# Minibinder design against a Bacillota polymerase nucleotidyl transferase domain-containing protein

Target sequence: MCDKTQLDIILRQISDYSKELFGDKFKNIILYGSCARGDYDEESDIDIMIMVDMPKDELYKYRKFITDFCADLDLENNVFLSPKLQSLPFFNEWKNTLPFYQNVIKDGVLYA

Starting binder: MRDFKQLTIYIDKNGDLWYIILTMGGVLPHKTQLAIDELLKKAKKELEKKGAVLVQINIYDDGEEDVDIDGDKETYLKHQDKILEIQEEVKNQ

Modelled complex:
Amino acid sequence: MCDKTQLDIILRQISDYSKELFGDKFKNIILYGSCARGDYDEESDIDIMIMVDMPKDELYKYRKFITDFCADLDLENNVFLSPKLQSLPFFNEWKNTLPFYQNVIKDGVLYA
Amino acid sequence: MRDFKQLTIYIDKNGDLWYIILTMGGVLPHKTQLAIDELLKKAKKELEKKGAVLVQINIYDDGEEDVDIDGDKETYLKHQDKILEIQEEVKNQ
């Protein structure tokens, strides 16, 4: 687990890569879980949701690019990234239904 | 990387549980992984016909979760309490 300055650098790199992959369909990154709540420790994963304006069934082909990029960052920064590639339309459809999405909305920190 | 359990639940419009699959995340025996993949592929093809929902939950050792869901939202809402009860039982193992 890294400090706030290192985290900001990591999130910027993921954002830049996501923009390269998805162009204008990339919307934002949401930090969630223990890091967003502030109750993390040294072994905590960094849970991030990468929000993309694409149907859920079109995102599966991009998963390996994201996981490979984040694995390289894990090695370079000695952290444990847990990326979730998320369809924005699917999230909006289910956000009032799934407790998981409600928790992301409640606790999540939007990265700008 | 944290360890996790993966819980898969397939439930139809009537509330009938067709599958409850619980695996340890990470490394599975090769034949087991292939069998699960084939089952899930068939299940996903039938979702609309049965008005069913397929829910996959990763339950991490640190108390975090990740949820992926396919299928009918109204069926999920109707049977959400049953799904959440199963998830809670797995968390307490």
């Amino acid at each position: 687990m890294c400090d706030k300055t290192q985290l900001d650098i990591i999130l910027r790199q993921i954002s830049d890569y996501s923009k390269e992959l998805f162009g204008d369909k990339f919307k934002n990154i949401i930090l969630y879980g223990s890091c967003a709540r502030g109750d993390y420790d040294e072994e905590s994963d960094i849970d991030i949701m990468i929000m993309v304006d694409m149907p859920k069934d079109e995102l599966y082909k991009y998963r390996k690019f994201i996981t490979d990029f984040c694995a390289d960052l894990d090695l370079e920064n000695n952290v444990f990234l847990s990326p979730k590639l998320q369809s924005l339309p699917f999230f909006n459809e289910w956000k009032n239904t799934l407790p998981f999405y409600q928790n992301v909305i409640k606790d999540g920190v939007l990265y700008a | 990387m944290r360890d996790f359990k993966q819980l898969t639940i397939y439930i139809d419009k009537n509330g009938d549980l067709w599958y409850i699959i619980l695996t340890m995340g990470g490394v599975l025996p090769h034949k087991t992984q292939l069998a699960i993949d084939e089952l899930l592929k068939k299940a996903k093809k039938e979702l609309e016909k049965k008005g069913a929902v397929l829910v996959q939950i990763n339950i991490y050792d640190d108390g975090e979760e990740d949820v992926d869901i396919d299928g009918d939202k109204e069926t999920y809402l109707k049977h959400q309490d049953k799904i959440l009860e199963i998830q809670e039982e797995v968390k307490n193992q």

All structures and outcomes here were computed, and none has been tested by experiment.

## Step 1: E65N

The binder swap E65N was predicted to weaken binding sharply. E65, on strand 4, had only grazed target F100, yet with asparagine there the binder could not be placed reliably. Its negative charge may have mattered, but so faint a contact did not explain the loss. The starting design remained the incumbent, the best design so far.

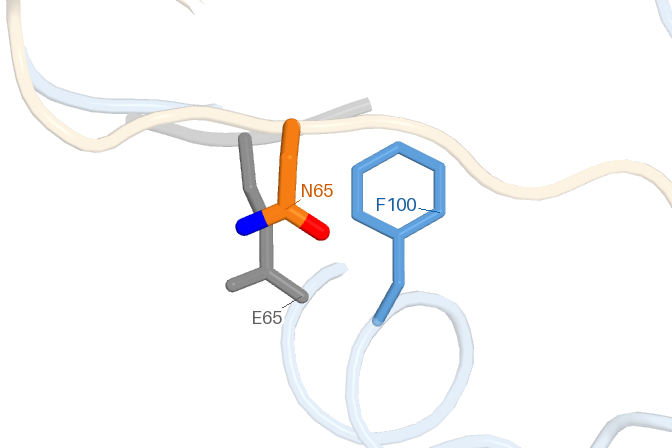
E65N beside target F100, with the old side chain gray, the new one orange and target residues blue. In every panel, a dashed line is a polar contact in that particular model; the description keeps to bonds found in a majority of the models.

## Step 2: M1L, E64G and E65D

Together, M1L, E64G and E65D were predicted to destabilize the complex severely, leaving its arrangement uncertain. Binder M1 and E65 had merely brushed target F80 and F100. E64, on strand 4, had packed against target G33, hydrogen-bonded to the S34 backbone and formed a salt bridge with R37, despite the like charge of D47 nearby. Glycine has no side chain for this work, making it a plausible but unisolated cause.

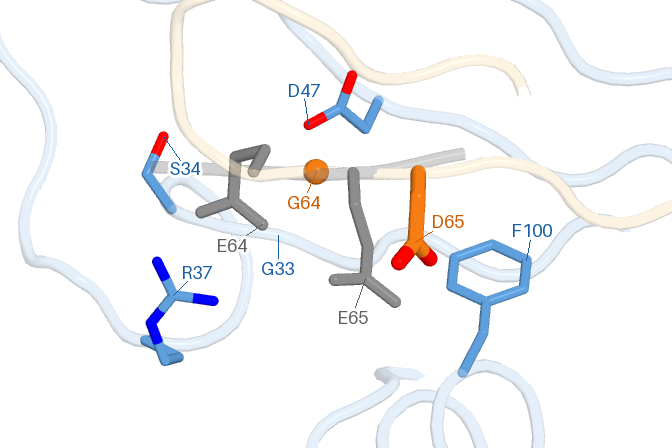
E64G and E65D with target G33, S34, R37, D47 and F100.

## Step 3: I69A

I69A was predicted to weaken binding. On strand 4, isoleucine had rested against a hydrophobic patch of target F90, W94 and L98. Alanine kept the last two and gained a backbone hydrogen bond to target K56, but lost F90, while binder D70 lost its salt bridge to K56. A methyl group was probably too small to fill the patch.

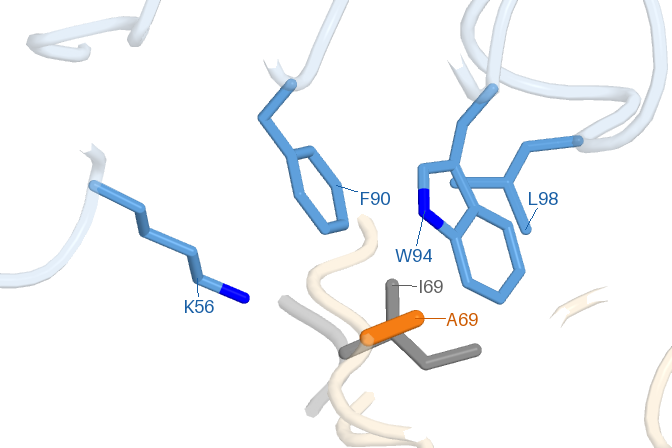
I69A with target K56, F90, W94 and L98.

## Step 4: R2Q, E65Y and V67Y

A large drop in predicted binding followed R2Q, E65Y and V67Y, and no dependable pose emerged. R2, in the binder's N-terminal loop, had formed salt bridges with target D45 and D47 and a hydrogen bond to S82. Neutral glutamine cannot form salt bridges. The tyrosines also added bulk where binder E65 and V67 had met target F100, so the blame could not be divided.

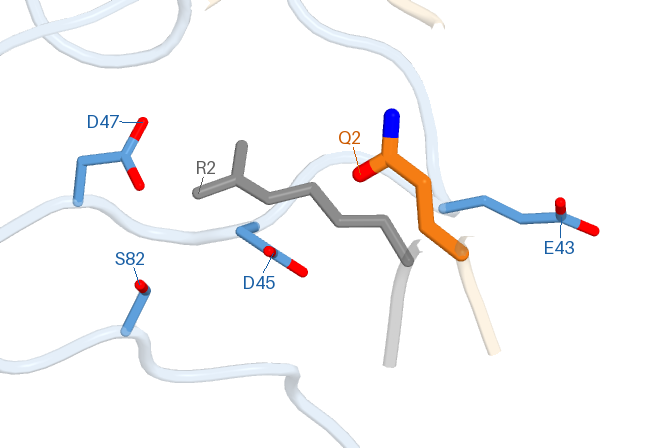
R2Q with target E43, D45, D47 and S82.

## Step 5: K73T

K73T was predicted to destabilize the complex greatly, with the binder's position left unresolved. From helix 2, the lysine had lain against target W94 and hydrogen-bonded to the backbone of E93. Threonine is probably too short to do both, and its branched side chain is less suited to a helix.

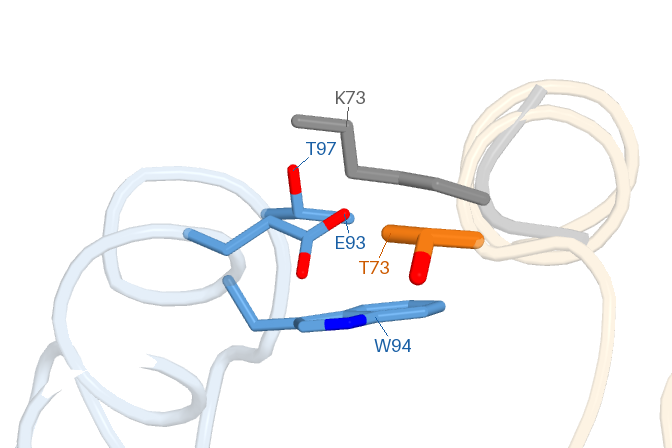
K73T, with the variant laid onto the earlier design's pose, near target E93, W94 and T97.

## Step 6: E64F, E65L and K73F

Combining E64F, E65L and K73F was predicted to weaken binding drastically. No trustworthy pose remained. The hydrophobic replacements could reproduce neither binder E64's bonds to target S34 and R37 nor binder K73's bond to target E93. Those losses may have contributed, as may the change at E65.

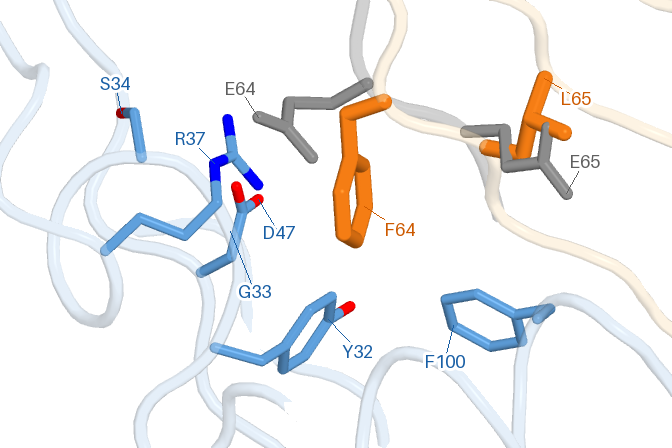
E64F and E65L, with the variant laid onto the earlier design's pose, near target Y32, G33, S34, R37, D47 and F100.

## Step 7: Y19K

Y19K was predicted to strengthen binding, and the variant became the incumbent. Neither residue at this strand 2 position touched the target consistently, though binder E65 now packed against target F100. The benefit was presumably indirect, perhaps arising from how the binder folded or sat.

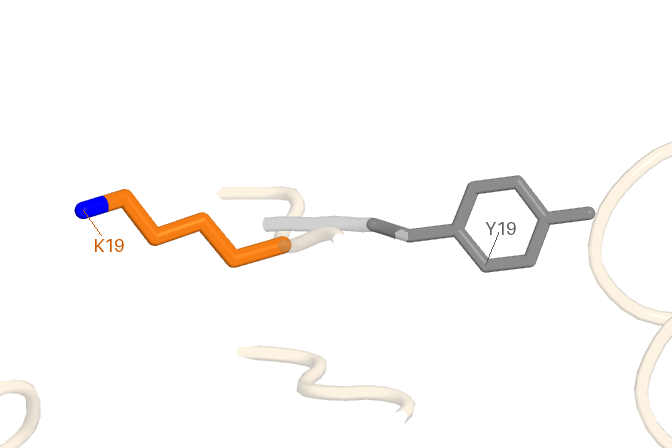
Y19K, with no target residue close enough to be drawn.

## Step 8: I69M, Y76N and L77H

With I69M, Y76N and L77H, the complex was predicted to be far less stable and had no well-defined pose. In the incumbent, binder I69 had touched target W94 and L98. On helix 2, Y76 had covered target W94, T97 and L98, and L77 had met T97. More polar residues on the helix likely suited this surface poorly, while methionine's own effect was unknown.

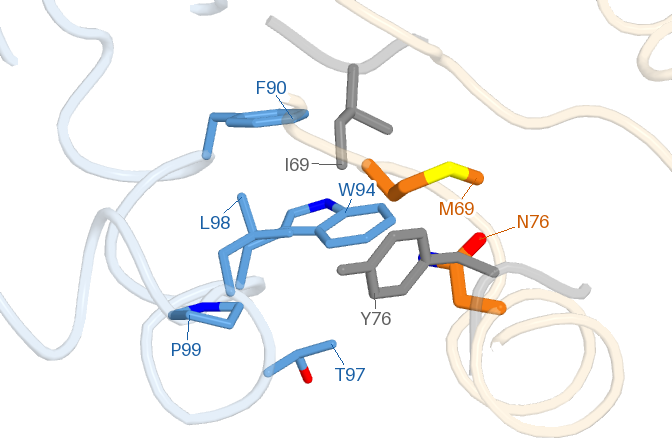
I69M and Y76N, with the variant laid onto the earlier design's pose, near target F90, W94, T97, L98 and P99.

## Step 9: K73A, Y76I and Q80P

The swaps K73A, Y76I and Q80P were predicted to weaken binding greatly, and the binder could not be docked with confidence. All lay on helix 2. They removed the side chains that had hydrogen-bonded to the target backbone, K73 at E93 and Q80 at T97, along with the ring against target W94. Proline may also have distorted the helix.

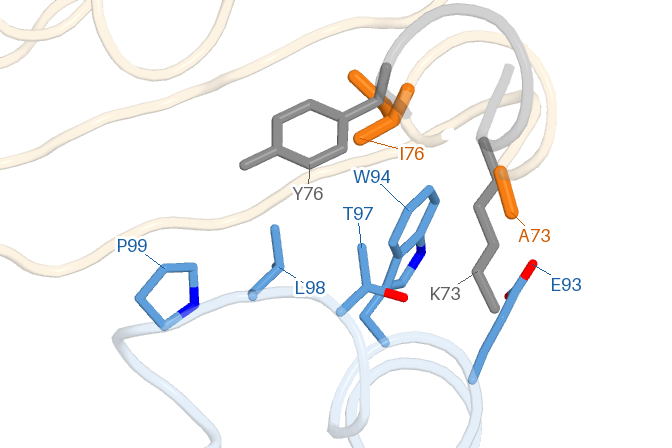
Y76I and K73A with target E93, W94, T97, L98 and P99.

## Step 10: D68L, K73E and L77I

D68L, K73E and L77I were predicted to destabilize the complex severely, again without a reliable pose. Leucine could not keep the salt bridge from strand 4 to target K56. Glutamate at binder position 73 could not donate a hydrogen bond to the backbone of target E93, and might have been repelled by its side chain. L77I reshaped a residue that had packed on target T97. Any of these could have contributed.

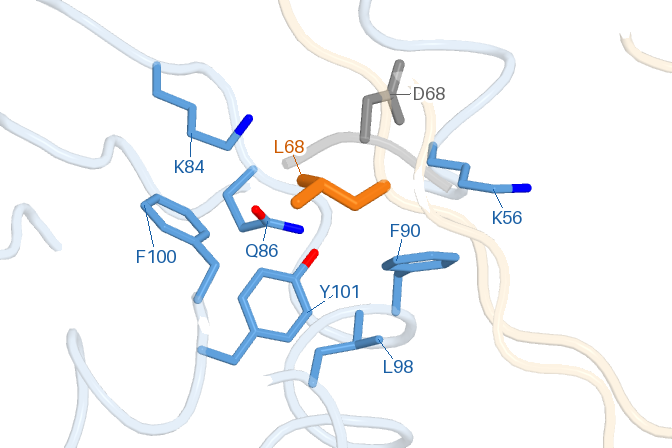
D68L with target K56, K84, Q86, F90, L98, F100 and Y101.

## Step 11: V67Y

On its own, V67Y was predicted to weaken binding by a wide margin. Tyrosine kept valine's backbone hydrogen bond to target K84 and its packing on F100. Elsewhere, binder K73 gained contact with target T97, but binder E65 and L84 lost their packing on target F100 and P99, respectively. The larger ring may have nudged its neighbours out of place, and could also have contributed to the outcome of step 4.

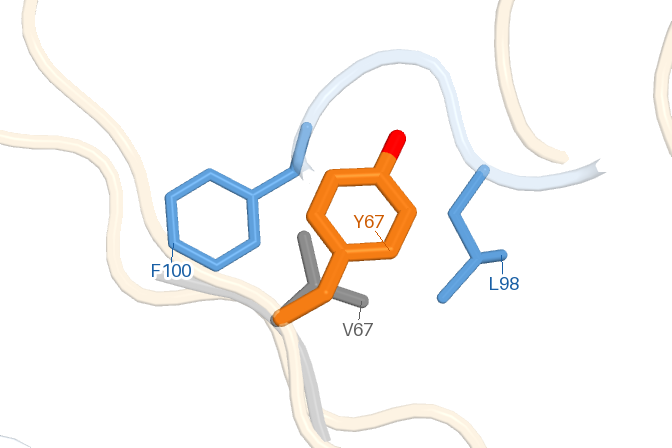
V67Y with target L98 and F100.

## Step 12: M1F, R2K and L77I

Predicted binding weakened steeply with M1F, R2K and L77I. The binder shifted, F1 found no lasting contact, and I77 only skimmed target T97. K2 kept the salt bridge to target D45 but lost arginine's links to D47 and S82, suggesting that charge alone could not replace the broad guanidinium group.

Binder E64 also lost target G33, S34 and R37, and binder D62 came near the like-charged target D45. New packing of binder V67 on target L98 and binder D68 on target K56 evidently did not compensate. No swap could be singled out.

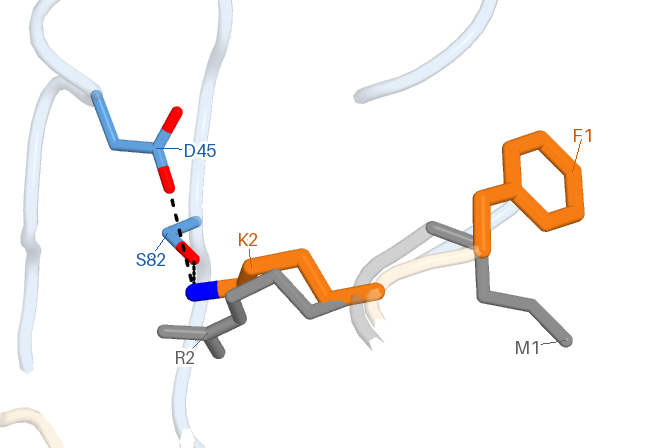
R2K and M1F, with the old binder laid onto the new pose, near target D45 and S82.

## Step 13: G25E, K49E and I69L

G25E, K49E and I69L were predicted to stabilize the complex, and all were carried into the new incumbent. Leucine reached target F90 as well as W94 and L98, whereas the previous incumbent's isoleucine had held only the latter two. As in step 3, fuller coverage of this patch went with the better prediction. Binder positions 25, in a loop, and 49, on helix 1, had no persistent target contact before or after, but their added negative charge could have helped indirectly.

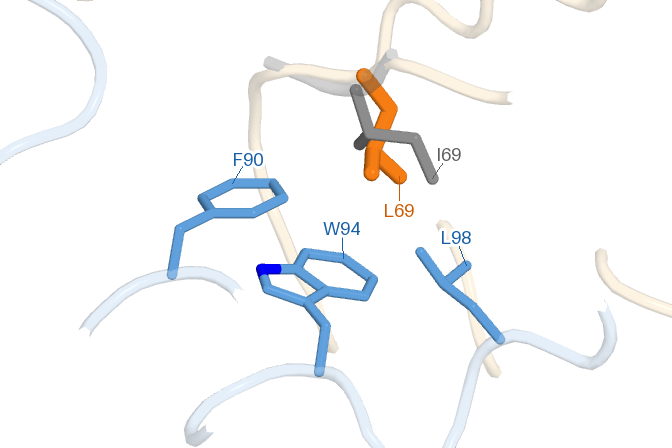
I69L with target F90, W94 and L98.

## Step 14: R2E, K41F and Q80E

The set R2E, K41F and Q80E was predicted to weaken binding heavily and gave no credible pose. R2E put a negative charge where arginine had paired with target D45 and D47, a likely source of repulsion. Q80E removed the amide that had hydrogen-bonded to the backbone of target T97. K41, on helix 1, had only lightly touched target D57. Their separate costs were unknown.

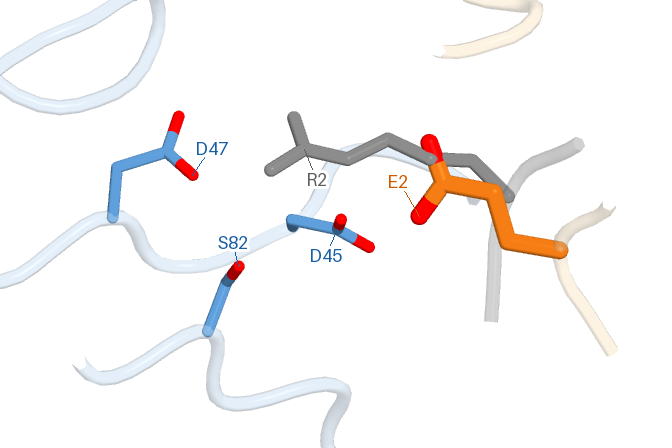
R2E with target D45, D47 and S82.

## Step 15: T23K, G26N and D66Y

T23K, G26N and D66Y were predicted to strengthen binding and were kept in the incumbent. On strand 4, Y66 gave up aspartate's salt bridge to target K84 but packed against both K84 and F100. An aromatic ring can suit both a lysine's hydrocarbon stem and another ring. Binder positions 23, on strand 2, and 26, in a loop, stayed without regular target contacts.

Binder H30 gained packing on target T67. Against this, binder E64 approached the like-charged target D39, and binder R2, V67 and D70 lost their respective bonds to target S82, K84 and K56. The added packing may have outweighed these costs, though Y66 was never tried alone.

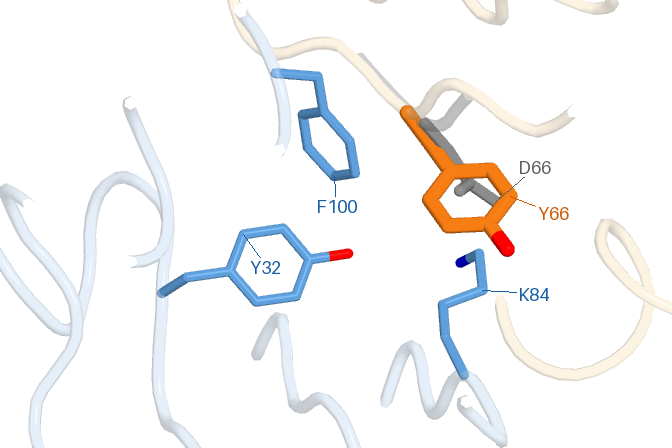
D66Y with target Y32, K84 and F100.

## Step 16: D70A, Y76F and Q80N

D70A, Y76F and Q80N were predicted to destabilize the complex. Alanine removed a like-charge approach from strand 4 to target D57, and F76 retained tyrosine's packing on target W94, T97 and L98. The shorter N80 lost the hydrogen bond to the backbone of target T97 and only grazed T97 and P99. That lost bond was the most visible explanation, although the other swaps could have played a part.

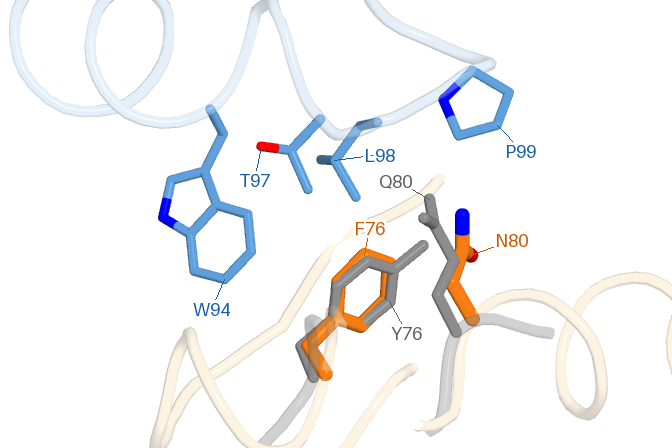
Y76F and Q80N with target W94, T97, L98 and P99.

## The best design

The incumbent from step 15 was the best overall, carrying Y19K, T23K, G25E, G26N, K49E, D66Y and I69L. It had a confidently modelled interface and was predicted to bind far more strongly than the starting design.

Final binder: MRDFKQLTIYIDKNGDLWKIILKMENVLPHKTQLAIDELLKKAKKELEEKGAVLVQINIYDDGEEYVDLDGDKETYLKHQDKILEIQEEVKNQ

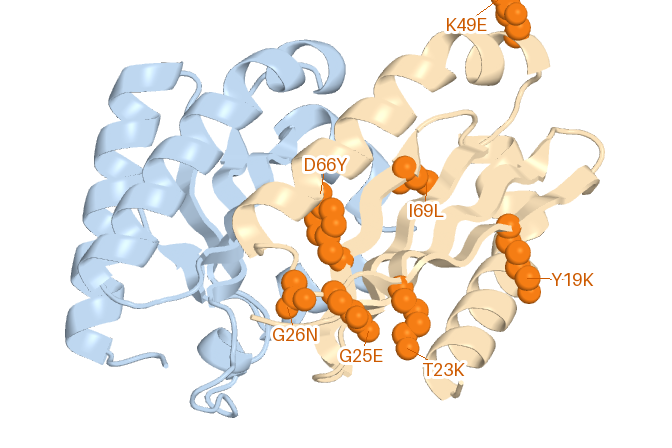
The whole final complex, with the target pale blue, the binder pale orange and the side chains that differ from the start as orange spheres.

## What this target wants

The predictions favored hydrophobic coverage of target F90, W94, L98 and F100. The binder supplied it with leucine at 69, a compact valine at 67 and aromatic rings at 66 and 76, while L77 and L84 covered target T97 and P99.

Around this patch, they favored long polar side chains, binder K73 and Q80, that reached the target backbone at E93 and T97. Complementary charges paired binder R2 with target D45 and D47, binder E64 with target R37, and binder D68 with target K56. Helix 1 also carried part of the final interface, mostly unprobed by swaps: binder H30 and Q33 hydrogen-bonded to the backbone of target L81 and L85, and binder D37 and K44 formed salt bridges with target R63 and D57.

The clearest things to avoid, each predicted to weaken binding on its own, were alanine at binder position 69, tyrosine at 67, threonine at 73 and asparagine at 65. Every variant that replaced binder R2, E64 or Q80 also fared worse in the predictions, though always alongside other swaps.